# Swapping side chains on a minibinder for a Rieske protein

The target was a Rieske domain-containing protein from Candidatus Azambacteria.

Target sequence: MKYMIKFTPVFKIDDLPPGKRQKVDIGDEEILIANVKGEIYAVSDRCGHMGASLSVGEFVNSEIECPLHGTIFDMQTGKVVTEESRKNYLRKFRKDINELLSVLGVPPVKTKALKTYPVEVKDGVVSVGIEEGDKCEKCDCLPAQAGGK

Starting binder sequence: GKEEVLEDIVEKAKNNLGKLNSPEFQAEIKKRLEKVFSELQVAQFMNLFGIIAAKEKSLPSSKLDKGLEILKKIFLRLQ

Predicted complex (target, then binder):
Amino acid sequence: MKYMIKFTPVFKIDDLPPGKRQKVDIGDEEILIANVKGEIYAVSDRCGHMGASLSVGEFVNSEIECPLHGTIFDMQTGKVVTEESRKNYLRKFRKDINELLSVLGVPPVKTKALKTYPVEVKDGVVSVGIEEGDKCEKCDCLPAQAGGK
Amino acid sequence: GKEEVLEDIVEKAKNNLGKLNSPEFQAEIKKRLEKVFSELQVAQFMNLFGIIAAKEKSLPSSKLDKGLEILKKIFLRLQ
């Protein structure tokens, strides 16, 4: 097996009631975990635009809003729902952030979908799967997406 | 108030260019902000401040000062 996922227990499901989310750190991975109507989902805690921590952003239903630019992501899929915030203050905030970035010479970046992580719930314990290492740099390793069986 | 805290922080930062990445400096700023801003607003400020601090060795002081003024303007609009 050239590619494997190691599941790490992080907390009991009762510690994360429906409608709540919690950030965890596993090694170098910063992961945001949410309970969406009894189902547990895990995505990267770093916003796909500028890497802001999503854990302090607004969480409604299955959607998390980046606290800097108001980009909204779907926790279930990691995909961008919209780059245009529904809140006036975040739209104004976005304009001022873009002015700041221009002064600092930070180029525009494309918003990326969030990395998603497999989740197991066994005996009331939530565990998150993380790919082990980068030992398969030879060309016979399967990409993570291709291994979705 | 909020305006006085923001003005003080930005002036201290302008007087300490080259030290903005210091964990001690950032912890002091965070503590002052926590007295007048919500947890979300503090996180927003500190993320943007970190971007400015990351540029402190590569940008002239005039651009760093302007970035700090924009940061102040952003958070004055949150009242």

All structures and binding effects here were computed rather than measured, and may be mistaken.

## Step 1: Q44F/F75L/L78A

On binder helix 3, Q44 hydrogen-bonded to the backbone of target P67 and touched P67, L68 and F93. On helix 4, F75 rested against target F93, and L78 grazed Y89. The swaps were predicted to be neutral, leaving the parent sequence unchanged. F44 traded the hydrogen bond for packing against target L68, L90 and I97. A78 reached target F93, while binder L75 and L48 lost it. Gains and losses may have cancelled.

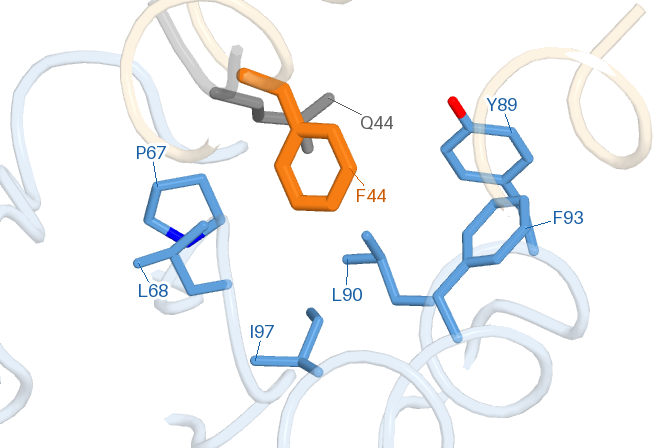
Q44F near target P67, L68, L90, F93 and I97, with the old side chain gray, the new one orange and target residues blue. These views use one predicted model apiece and draw its polar contacts as dashes; the text counts only contacts that most of the models share.

## Step 2: I51M/G67Y/I74R

Binder I51 touched target M50, G67 skimmed L100 and V103, and I74 lay against F93 and D96. Predicted affinity fell sharply, and no reliable binding arrangement emerged. Tyrosine may have been too bulky for glycine's space, or arginine too polar beside target F93.

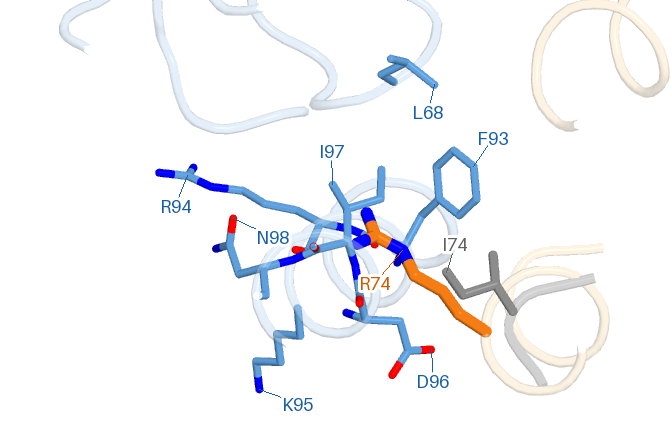
I74R, overlaid on the parent's pose, near target F93, D96 and I97.

## Step 3: K57P/I70M/I74M

K57, in binder helix 3, had no lasting target contact. In helix 4, I70 touched target E99, L100 and V103, and I74 touched F93 and D96. This variant was predicted to bind far more weakly and could not be placed with confidence. Proline lacks the backbone hydrogen-bond donor that a helix uses, making K57P a plausible cause.

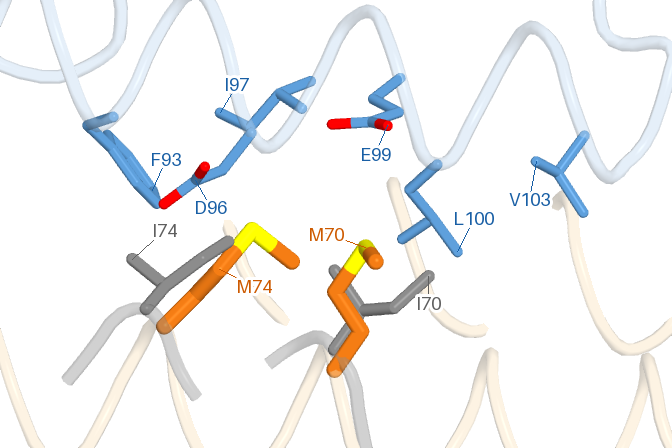
I70M/I74M beside target F93, D96, E99, L100 and V103.

## Step 4: A43V/I70M/I74M

Binder A43, on helix 3, brushed target V56, while I70 and I74 faced the target's helical stretch from F93 to V103. The variant was predicted to bind more tightly and became the parent sequence. M70 kept isoleucine's partners, M74 added target I97, and binder L78 gained target F93. V43 made no persistent contact. Long, flexible methionines may have fitted this surface better. Their presence here also pointed to proline as the trouble in step 3.

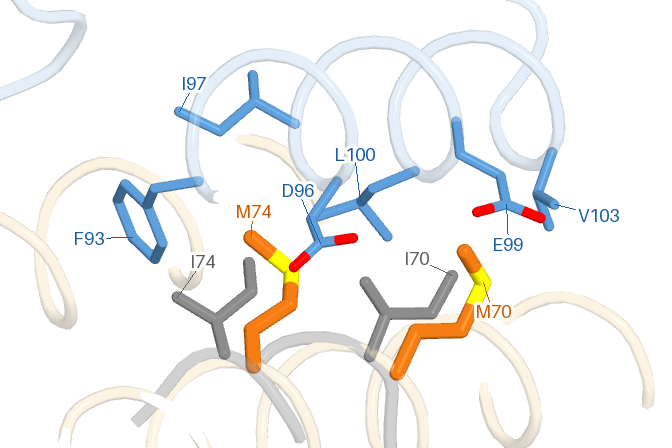
I70M/I74M with target F93, D96, I97, E99, L100 and V103.

## Step 5: E39M/K66S/M74V

Binder E39 had no steady partner, K66 leaned on target V103, and M74 covered target F93, D96 and I97. The combination came out behind in the prediction. M39 remained unengaged, S66 only grazed target V103, and V74 lost target I97. Shortening the helix 4 side chains probably weakened the packing.

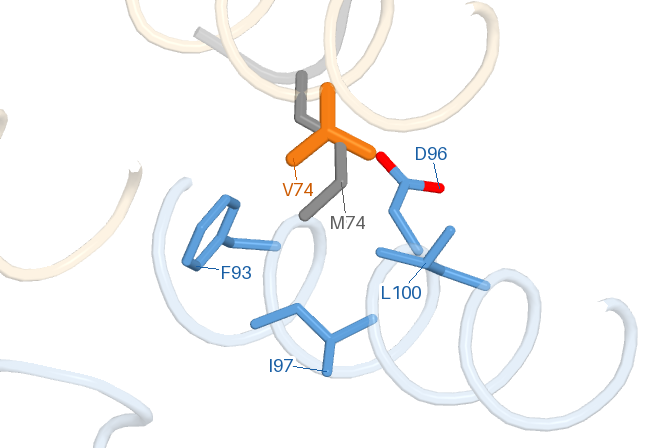
M74V near target F93, D96, I97 and L100.

## Step 6: Q44M/L48K/I52R

Along binder helix 3, Q44 hydrogen-bonded to target P67, L48 touched F93 and I97, and I52 touched L104. The swaps were predicted to be strongly deleterious, with no dependable model of the complex. A likely reason was the cost of pulling charged lysine and arginine out of water to face a nonpolar patch.

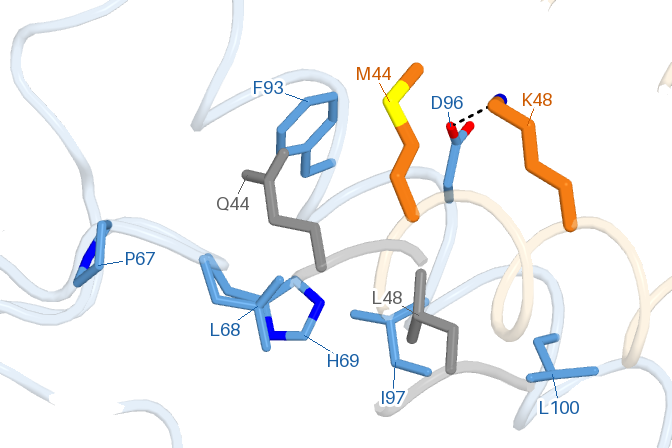
Q44M/L48K among target P67, L68, F93 and I97.

## Step 7: E39L/N47V

Binder E39 lacked a stable contact, and N47 sat against target L68. Predicted affinity hardly moved, so the parent sequence stayed. L39 found no partner, V47 only brushed target M50 and L68, and binder Q44 lost its hydrogen bond to target P67. As in step 1, that bond appeared dispensable.

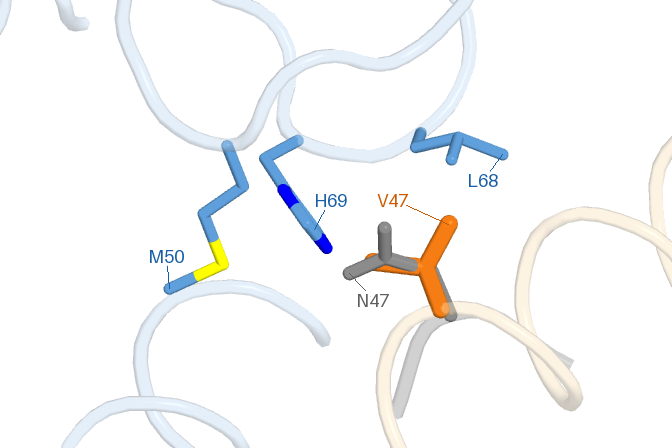
N47V beside target M50, L68 and H69.

## Step 8: L40Y/M74N/R77N

Binder L40 touched target P67, M74 spanned F93, D96 and I97, and R77 formed a salt bridge with D96. This design was predicted to bind much worse, and its placement was uncertain. Short, neutral, polar asparagines could probably replace neither the nonpolar packing nor the charge pairing, though the bulky tyrosine may also have contributed.

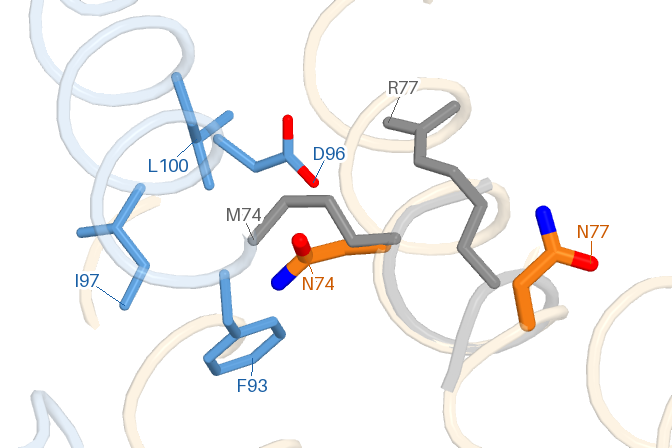
M74N/R77N, superimposed on the parent's pose, near target F93, D96 and I97.

## Step 9: Q44P/G67W/F75Y

Binder Q44 contacted target P67, L68 and F93, G67 lay just within reach of L100, and F75 met F93. The variant came out far behind in the prediction, without a trustworthy pose. Proline may have distorted helix 3, and tryptophan may have crowded the gap beside helix 4.

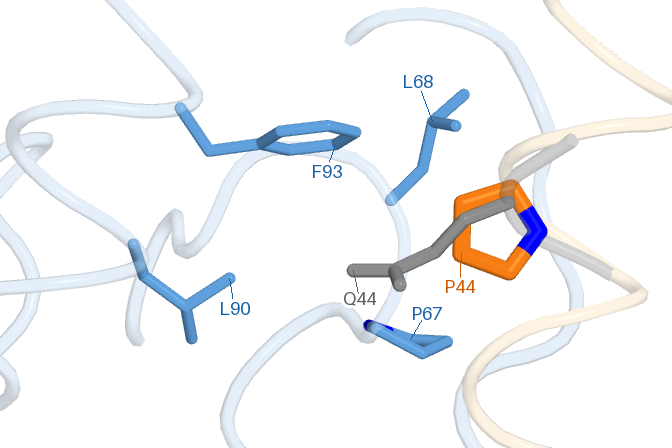
Q44P, laid over the parent's pose, with target P67, L68, L90 and F93.

## Step 10: E39I/L40Y/Q44Y

Binder E39 had no regular partner, while L40 and Q44 both met the target loop at P67. Predicted affinity fell. I39 stayed unengaged, Y40 only grazed target Y89, and Y44 touched target F93 and hydrogen-bonded to D96. Elsewhere, some contacts formed, but binder M74 lost target F93 and K66 lost V103. The paired tyrosines seemingly gave up the loop and disturbed the wider fit.

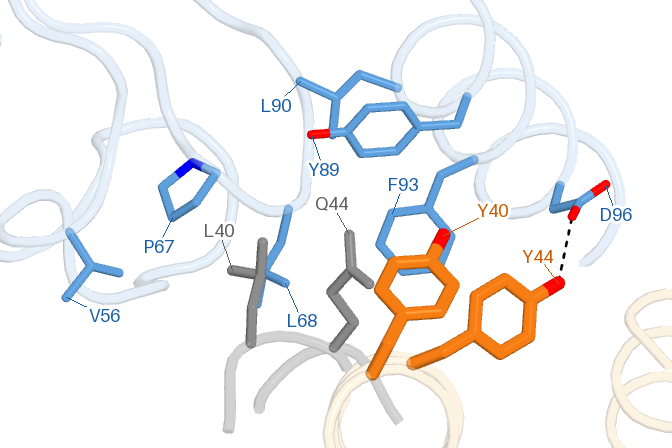
L40Y/Q44Y among target P67, L68, Y89, F93 and D96.

## Step 11: K66R/L78F

On binder helix 4, K66 touched target V103, and L78 touched Y89 and F93. The pair was predicted to be neutral and was not kept. R66 still reached target V103, presumably because arginine, like lysine, has a long carbon stem. F78 merely skimmed target Y89, suggesting that packing at this end mattered little.

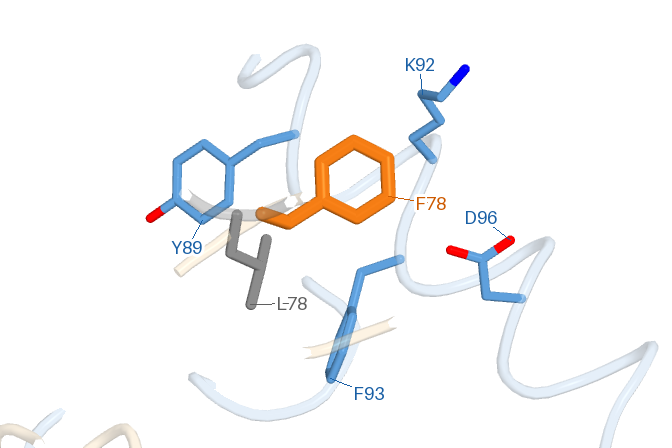
L78F near target Y89, K92, F93 and D96.

## Step 12: L40V/M70L/K72M

Binder L40 rested on target P67, M70 lay across E99, L100 and V103, and K72 had no lasting contact. The variant was predicted to bind far more weakly, and no convincing complex formed in the model. Branched leucine may have fitted position 70 poorly, but isoleucine had been tolerated there, so the contacts offered no clear explanation.

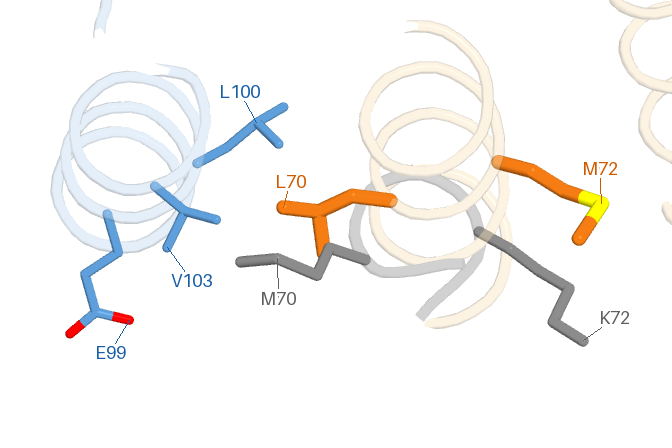
M70L/K72M with target E99, L100 and V103.

## Step 13: N47F/K55F/R77K

Binder N47 touched target L68, K55 touched V106, and R77 paired with D96. The design came out level in the prediction, and the parent sequence was retained. F47 reached target M50, L68, H69, F93 and I97, and F55 kept V106. However, the binder shifted, K77 made no salt bridge, and binder L40 and Q44 lost contacts with the target's P67 loop. Those losses may have offset the new aromatic packing.

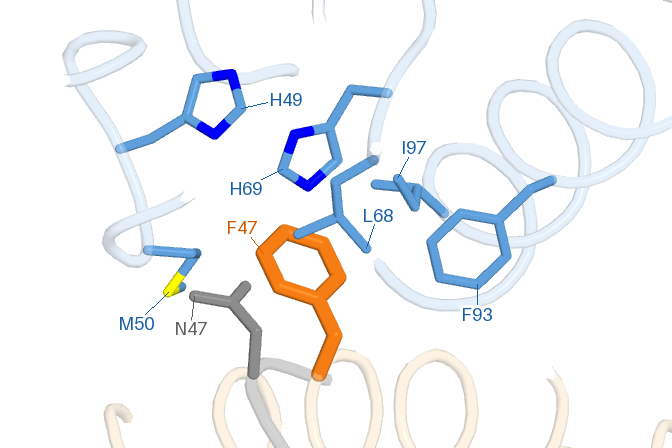
N47F among target M50, L68, H69, F93 and I97.

## Step 14: K12R/K72A/F75M

Neither K12, on binder helix 1, nor K72, on helix 4, steadily touched the target, while binder F75 met target F93. Predicted affinity dropped steeply, leaving no credible pose. The contacts did not explain this, especially since step 1 had replaced the same aromatic ring with little net effect.

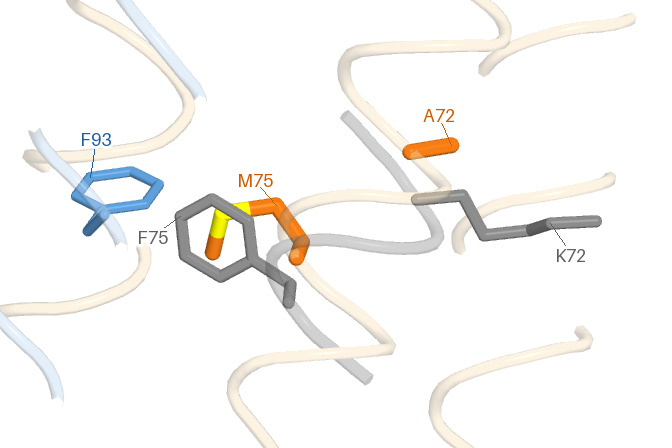
K72A/F75M shown with target F93.

## Step 15: Q44R/N47T/K55Q

On binder helix 3, Q44 engaged target P67, L68 and F93, N47 touched L68, and K55 touched V106. These swaps were predicted to be beneficial and entered the parent sequence. R44 preserved glutamine's packing and backbone hydrogen bond and added a hydrogen bond to target Y89. T47 met target A52 and L68, and Q55 kept V106. Binder E39 and V43 also gained target V56, and L48 gained L68. Arginine's reach and threonine's compactness may together have seated the helix better.

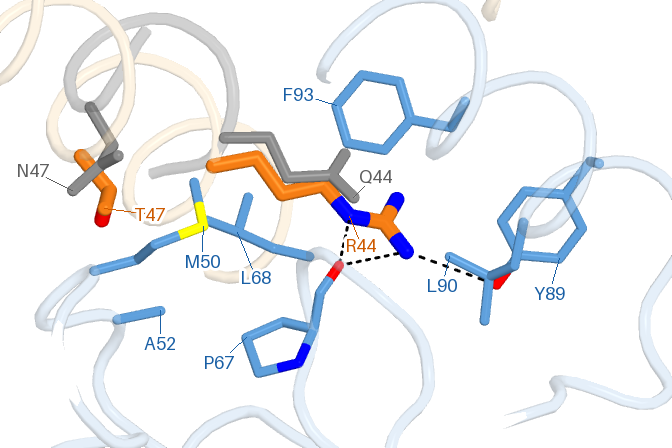
Q44R/N47T near target A52, P67, L68, Y89 and F93.

## Step 16: L40V/G67A

Binder L40 lay against target P67, and binder G67 lightly touched target L100. Predicted affinity rose, and both swaps were kept. V40 now contacted target V56, while binder A67 and Q55 reached target L104. Alanine probably filled a small gap and steadied helix 4, though neither swap was tested alone. L40V had also appeared in step 12, suggesting that its companions or the earlier parent sequence accounted for that setback.

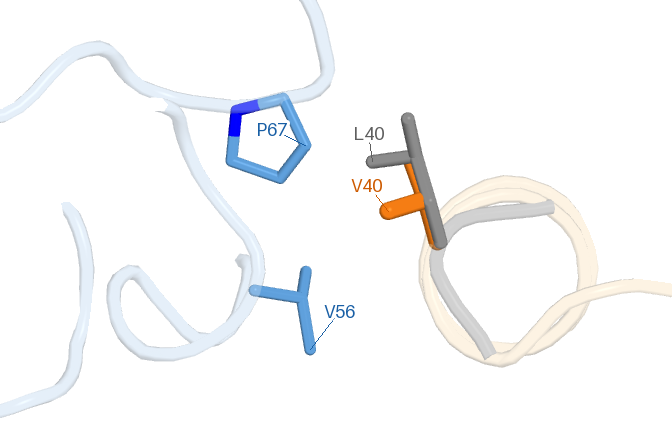
L40V beside target V56 and P67.

## The final design

The best design came from step 16. It carried L40V/A43V/Q44R/N47T/K55Q/G67A/I70M/I74M and was predicted to bind far more tightly than the start, with a confidently modelled interface.

Final binder sequence: GKEEVLEDIVEKAKNNLGKLNSPEFQAEIKKRLEKVFSEVQVVRFMTLFGIIAAQEKSLPSSKLDKALEMLKKMFLRLQ

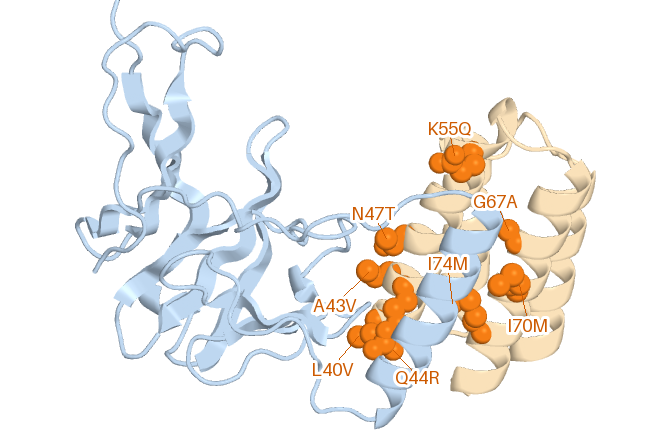
The final complex, with the target pale blue, the binder pale orange and side chains that differ from the start as orange spheres.

## What this target wants from a binder

The predictions favored nonpolar packing against target F93, I97, L100, V103 and L104. Binder L48 and I52 supplied it from helix 3, and flexible M70 and M74, small A67 and aromatic F75 from helix 4. Nearby, a long side chain at binder position 66 reached target V103, and binder R77 paired with target D96, although that bridge did not appear essential.

Further along the interface, the favored design put compact valines at binder positions 40 and 43 against target V56, T47 against target A52 and L68, and I51 against target M50. Binder position 44 suited arginine, which could both pack and donate a hydrogen bond to the target backbone.

The predictions argued against helical prolines, large aromatics at binder position 67, charges at 48 and 52, and short or polar side chains at 74. Because every step combined swaps, these individual preferences remained inferences.